Shaping a minibinder against the Thoeris protein ThsB

The target was a bacterial Thoeris protein ThsB, which contains a TIR-like domain: MPETPRHKVFISYYHDDDQDYKNRFAQMMEHNIVDKSVGDGDIDDQQRPTDDILRIIREDYIGDATVTVVLIGKRTWQRKYVDWEISASLRDTQANPRCGLLGILLPCHPNYREESYTPQLIPPRLADNLDGNSPFAEIYDWPGGKHRPARIREWIHQAYLRRNKSPAPSDGRDRFARNRTGNPATGWQN

The starting design was a 66-residue minibinder: MDEELRNMTPAQLRRYRYRQAMQELLRAVRAQFGDGPDLNDAIEDALDELDGGRPKVPFWDEEAAQ

Predicted structure:
């Protein structure tokens, strides 16, 4: 049986809530990941222009990954650097081609195993790319069963294939100036 | 919840209710008969299969995603 091609991935997630799922994801990928993420204070963003911060994230954190996977817990949409990591993933330069993009809803998320999702509970930059007949990104539920690795590898491969197709992804939304706060169940308003 | 149900087409509502009934049944089986490794694995596989591996769609826009 032919196996799904393997791709090196970058994992965008909220460390405080979802570290266990990130660790399980990395193990499932046999550690074929770029194991870096932007934490609070890792980048001095008060002294740098936006384009410098995005370049630092793309070059020093995302690195040679070709697909970005967003692990979506209940507070993930509120996180500044999840938003910035998605934005950096969508940049397309000769030195750093655009990454494919997908999200995986974690079991703690309100829409986990629901019929559908509420866009306002998804990181807004990811949600902007789920719309249309040929969306740049897709989201799925974290698989609970024995076929989890095969399902996730296939979704990553599909995201890889979409990264060069038209139309280009949406990245026009203002980036978060700070972590959002308040009740995560209410969702973003813009 | 009531607003989301009121906005569904008949076909969307049938699929929503079917999924809810199947999830409740599978969770009740787990609660009644325990969660030994083989049973729990079968239930989790069944829950995964309810979606068929398809991308999740917005709650009010399922037909647009097809």

Every residue numbered above 100 here belongs to the target, and all others to the binder. The site consisted mostly of target loops. Binder helix 2 faced Arg113 and Glu115, while helix 3 met Arg113, Arg151 and the stretch from Pro143 to Lys146. The binder's following loop paired backbone to backbone with Tyr117 and Ile139. All structures and judgments of binding below came from computation, with no experimental measurement behind them.

The first variant was Gln32→Lys + Pro55→Leu. Gln32 in helix 2 had no lasting target contact, while loop residue Pro55 rested against Glu138 and Tyr140. The pair was predicted to be deleterious, and the starting design remained the running best. No reliable binding mode emerged. Losing proline's rigidity may have loosened the loop, but the two effects could not be separated.

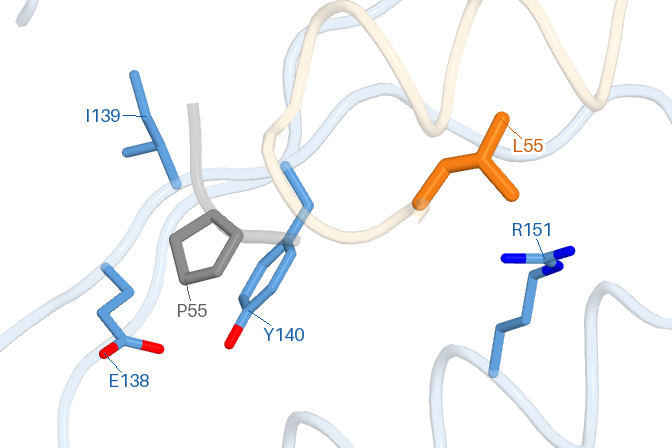
Pro55→Leu is overlaid on the earlier pose near Glu138 and Tyr140, with the old side chain gray, the new one orange and target residues blue. Dashes in these pictures mark polar contacts in a single prediction; the description keeps to bonds found in a majority of the models.

Next came Asp45→Glu + Val57→Lys. Asp45 in helix 3 lay against Lys146 and hydrogen-bonded to its backbone, and loop residue Val57 paired with the Tyr117 backbone. These mutations were predicted to stabilize the complex, and both entered the running best. The hydrogen bonds at both positions survived, and Glu45 added a salt bridge to Arg151, plausibly through its longer reach. Tyr18 also settled against Glu114 and Glu115. Neither mutation could be credited alone.

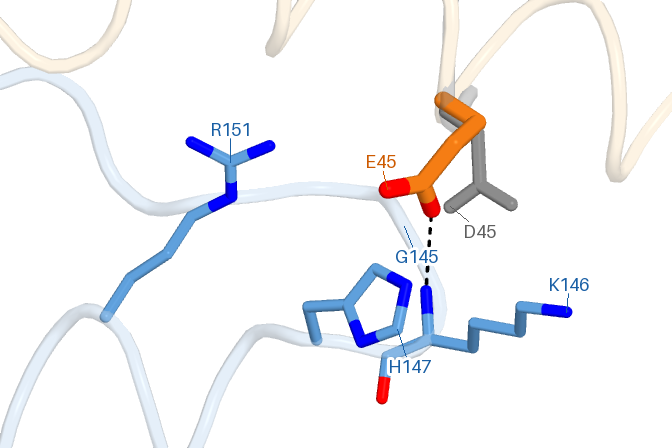
Asp45→Glu is shown with target residues Lys146, His147 and Arg151.

Arg54→Tyr + Pro58→Phe + Phe59→Tyr altered the loop. Arg54 had grazed Tyr140, Pro58 had leaned on Tyr117, and Phe59 had paired with the Tyr117 backbone. Strong destabilization was predicted, and the variant was dropped. It could not be placed with confidence; perhaps the new rings crowded the loop, or the loop needed proline's shape.

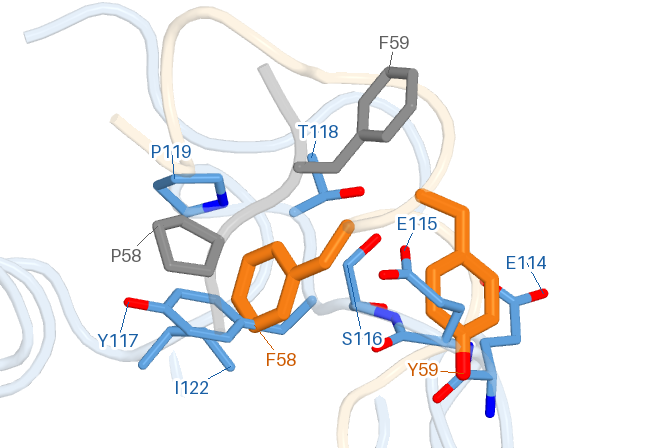
Pro58→Phe + Phe59→Tyr is overlaid on the earlier pose beside target Ser116, Tyr117 and Pro119.

In Lys57→Phe + Phe59→Ile, both original residues had made backbone hydrogen bonds with Tyr117. The combination was predicted to be highly deleterious and was set aside. There was no trustworthy structure whose contacts could explain why.

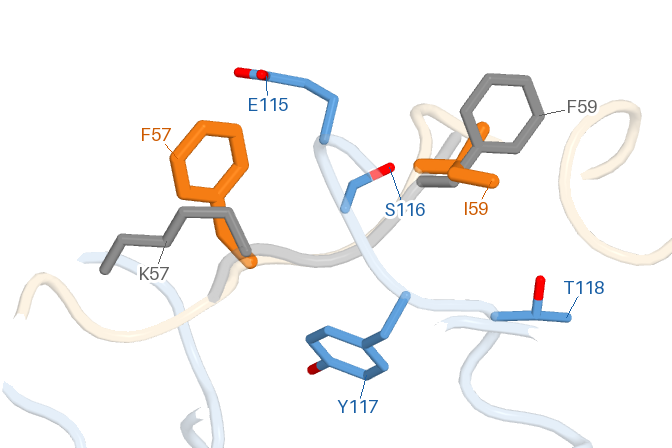
Lys57→Phe + Phe59→Ile appears alongside target residues Glu115 to Thr118.

Met22→Lys + Phe59→Ile combined the same change at one Tyr117 partner with a change in helix 2, where Met22 only brushed Arg113. This variant was predicted to be beneficial and became the running best. Ile59 preserved the backbone pairing, Lys22 and Tyr18 hydrogen-bonded to the Arg113 backbone, and Arg14 and Arg15 came against Glu115. Helix 2 may thus have been better anchored. Since isoleucine was acceptable here, suspicion for the preceding result fell on Phe57, although Lys22 could have masked a cost.

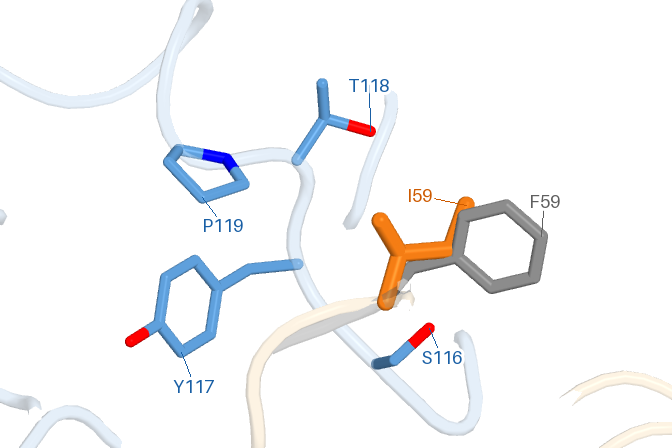
Phe59→Ile is drawn with target residues Ser116 to Pro119.

Leu47→Ala + Arg54→Asn shortened two side chains. Leu47 in helix 3 had pressed against Arg113 and bonded to it through its own backbone, while Arg54 skimmed Tyr140. The pair was predicted to destabilize the complex greatly and was not kept. Ala47 still touched Arg113 but lacked the hydrogen bond, and Asn54 remained marginal. Arg14 and Arg15 lost contacts with Glu115, suggesting that the disturbance spread to helix 2.

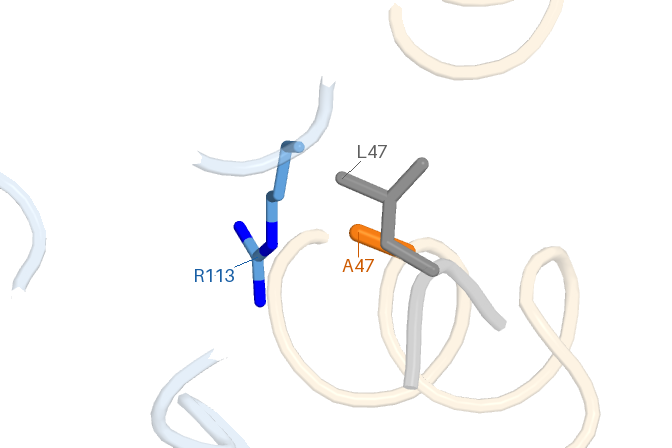
Leu47→Ala is shown next to target Arg113.

The next variant was Glu45→Asp + Lys56→Ala + Lys57→His. Glu45 had contacted Lys146, His147 and Arg151, and Lys57 had paired with Tyr117. Loop residue Lys56 had nestled among Leu105, Ser116, Tyr117 and Ile139, bonding to the Glu114 and Ile139 backbones and forming a salt bridge with Asp141. The predicted effect was deleterious, so the running best stood. The binder shifted: Asp45 engaged only Lys146, His57 kept the pairing, and Ala56 scarcely reached Tyr117. Losing lysine's long chain and charged tip was a likely cause, though not an isolated one.

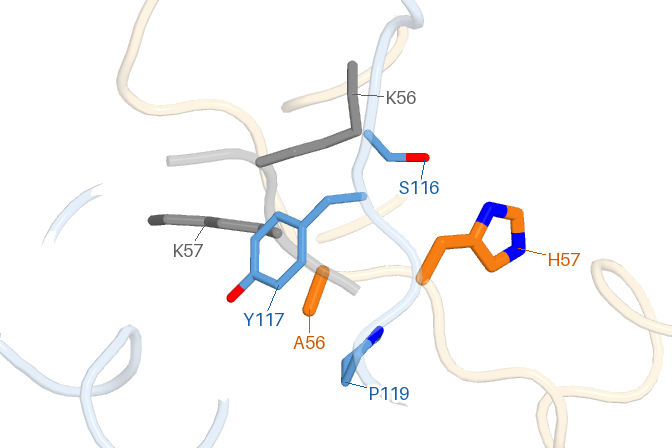
Lys56→Ala + Lys57→His is shown near target Ser116, Tyr117 and Pro119, with the old binder overlaid on the new pose.

Tyr18→Phe + Glu45→Asp followed. Tyr18 in helix 2 had lain on Glu114 and Glu115 and bonded to the Arg113 backbone, while Glu45 had the contacts just described. This pair was predicted to be roughly neutral and was not adopted. Phe18, lacking the hydroxyl, kept only the packing. Asp45 formed a salt bridge with Lys146 in place of Arg151, which suggested that either acid could find a partner on this basic patch.

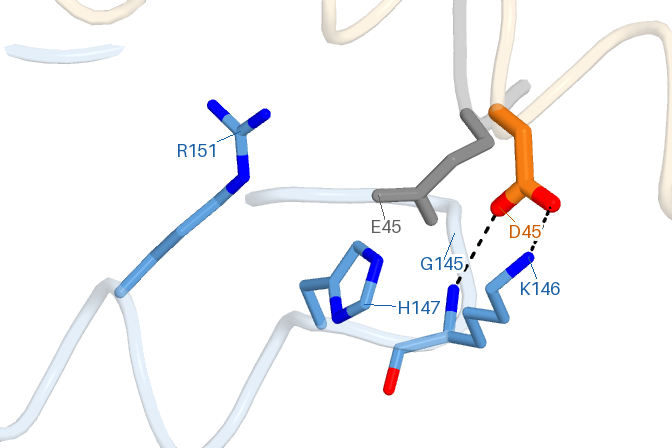
Glu45→Asp appears with target Lys146, His147 and Arg151.

Glu44→Asp + Asp51→Ser + Trp60→Asp changed two helix 3 acids that formed salt bridges with Arg113, plus a loop tryptophan lying against Pro119 and Gln120. Predicted to be severely deleterious, the variant was discarded. Asp44 retained its bridge and added one to Arg148, but Ser51 made only glancing contacts and Asp60 none that persisted. Glu45 also lost its bridge to Arg151. The new charge pair probably could not repay the lost bridges and aromatic surface.

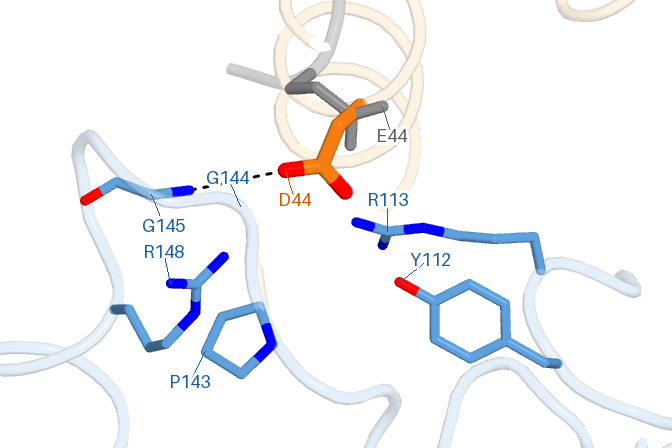
Glu44→Asp is drawn with target Arg113, Gly144 and Arg148.

Glu44→Leu + Asp61→Leu + Ala64→Leu introduced leucines in helix 3 and the tail. Glu44 had engaged Arg113 and Gly144, whereas neither tail residue had a consistent partner. Together they were predicted to stabilize the complex, and all three joined the running best. Leu61 fitted against Thr118, Gln120 and Leu121, with a backbone hydrogen bond to Gln120. Leu44 stayed on Gly144 without the salt bridge, Leu64 brushed Thr118, and Arg15 moved to Glu114 and Ser116. Burial of nonpolar surface at Leu61 was a plausible reason, but that mutation was never tested alone.

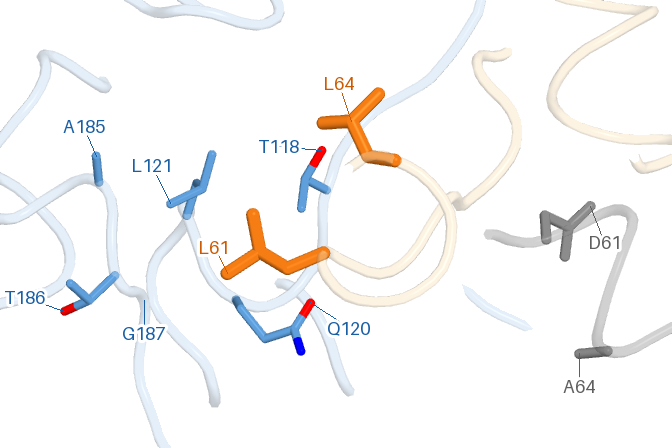
Asp61→Leu + Ala64→Leu is shown near target Thr118, Gln120 and Leu121, with the old binder overlaid on the new pose.

In Asp51→Glu + Leu61→His, the aspartate had bridged to Arg113 despite the nearby negative Asp141, and the leucine had covered Thr118, Gln120 and Leu121. A large destabilization was predicted, leaving the running best unchanged. Glu51 lost the bridge yet stayed near Asp141, and His61 touched only Gln120. Uncompensated repulsion and reduced packing may both have contributed.

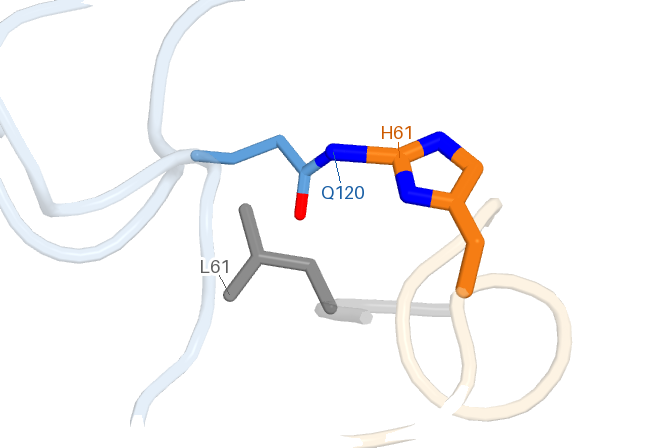
Leu61→His appears beside target Gln120, with the old binder overlaid on the new pose.

Lys57→Ile + Leu64→Thr came next. Lys57 now paired with the backbones of Glu115 and Tyr117 and rested on Glu115, while Leu64 just reached Thr118. The variant was predicted to be strongly deleterious and was rejected. No dependable arrangement emerged, though lysine may suit the acidic neighbor better than a branched hydrophobic residue does.

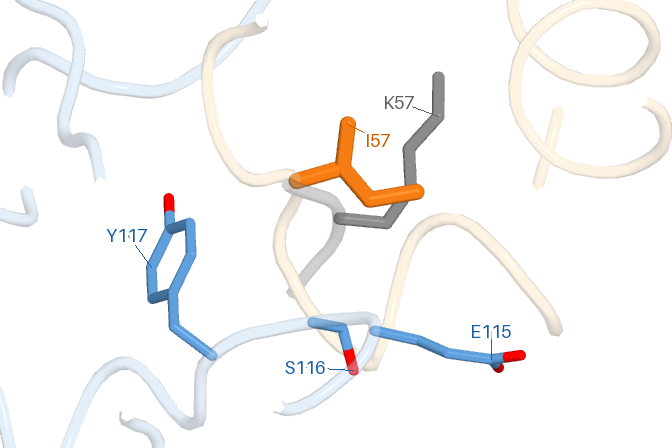
Lys57→Ile is drawn with target Glu115, Ser116 and Tyr117.

Arg19→Pro + Pro58→Asn replaced a helix 2 residue that bridged to Glu114 and a loop residue lying against Tyr117 and Pro119. These mutations were predicted to destabilize the complex substantially, and neither was retained. Asn58 kept the packing and added a hydrogen bond to Asp131, but Pro19 had no stable contact and Arg15 let go of Glu114 and Ser116. Proline lacks a backbone amide hydrogen, so it may have distorted the helix as well as removing a charge.

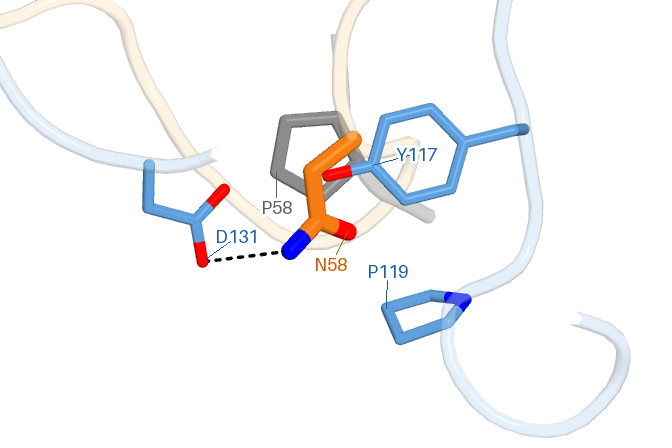
Pro58→Asn is shown with target Tyr117, Pro119 and Asp131.

Arg14→Glu + Tyr18→Arg redistributed charge on helix 2, where Arg14 had bridged to Glu115 and Tyr18 had covered Glu114 and Glu115. The prediction was highly deleterious, so the running best stayed. The binder's placement was uncertain, but repulsion between Glu14 and Glu115 and loss of the ring were both reasonable suspects.

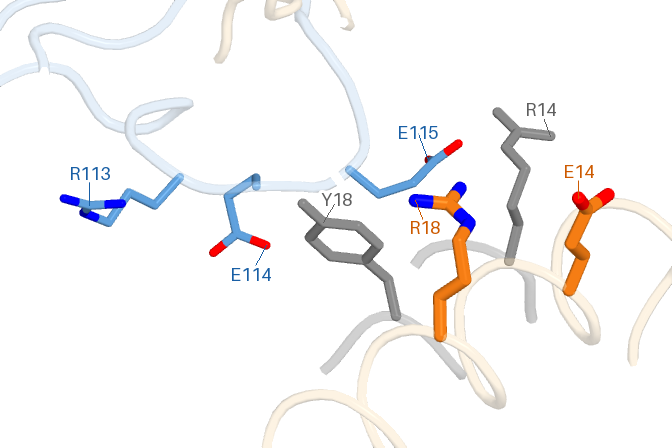
Arg14→Glu + Tyr18→Arg is overlaid on the earlier pose near target Arg113, Glu114 and Glu115.

Leu44→Met + Leu61→Phe exchanged the hydrophobic residues on Gly144 and on the Thr118, Gln120 and Leu121 patch. The pair was predicted to be deleterious and was not carried forward. Both positions kept their contacts, and Phe61 also reached Thr186, so local contacts did not explain the result. Arg15's departure from Ser116 may have mattered.

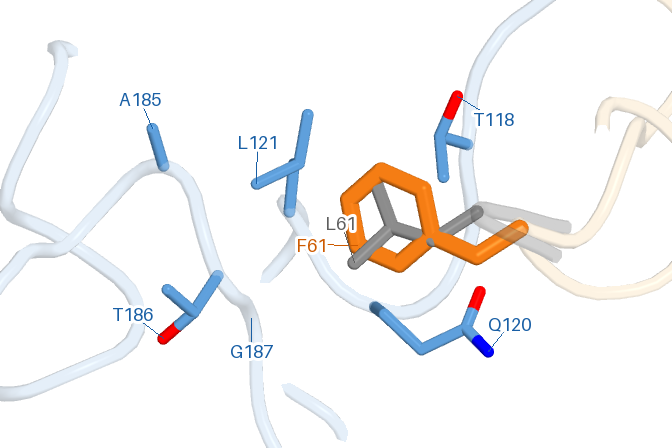
Leu61→Phe appears with target Thr118, Gln120, Leu121 and Thr186.

Glu45→Ile + Asp48→Ala replaced two helix 3 acids. Glu45 had engaged Gly145, Lys146 and Arg151. Asp48 had bridged to Arg113 and Arg151, touched Pro143, and bonded to the Gly144 and Gly145 backbones. The variant was predicted to destabilize the complex severely and was dropped. It yielded no convincing binding mode, probably because nonpolar side chains could not sustain this polar network.

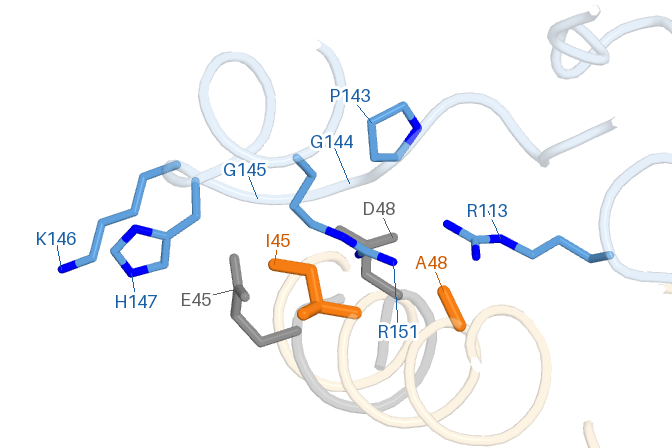
Glu45→Ile + Asp48→Ala is drawn with target Arg113, Gly144, Gly145, Lys146 and Arg151.

The overall best design, predicted to form a far more stable complex than the start, carried Met22→Lys + Glu44→Leu + Asp45→Glu + Val57→Lys + Phe59→Ile + Asp61→Leu + Ala64→Leu.

Its sequence was: MDEELRNMTPAQLRRYRYRQAKQELLRAVRAQFGDGPDLNDAILEALDELDGGRPKKPIWLEELAQ

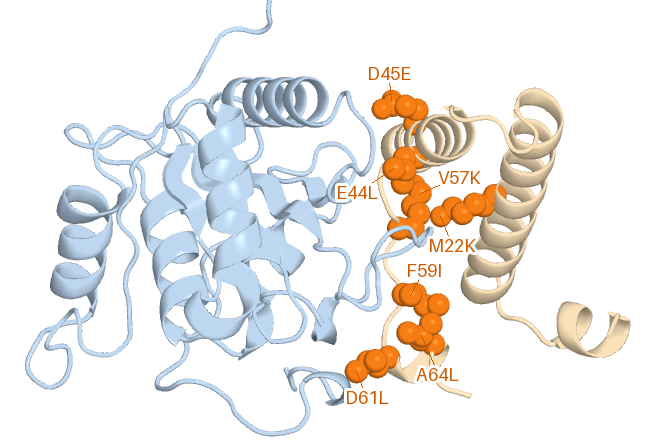
The whole final complex shows the target in pale blue, the binder in pale orange and the side chains changed from the start as orange spheres.

Because mutations came in groups, preferences at single positions remained inferences. On helix 2, the predictions favored arginines at 14, 15 and 19 and an aromatic ring at 18 facing target Glu114 and Glu115, with lysine at 22 reaching the Arg113 backbone. On helix 3, they favored an acid at 45, aspartates at 48 and 51, and leucine at 47 against the basic surface around Arg113 and Arg151. Position 44 did not need a charge.

In the loop, the predictions favored lysine at 56 reaching Asp141, lysine at 57, and backbone pairing of 57 and 59 with Tyr117. Prolines at 55 and 58, tryptophan at 60 and leucine at 61 completed the preferred pattern. They disfavored combinations that put proline or an acid on the contact face of helix 2, removed the acids at 45, 48 or 51, trimmed 47, 56 or 60, or placed a bulky hydrophobic residue at 57 or a ring at 61.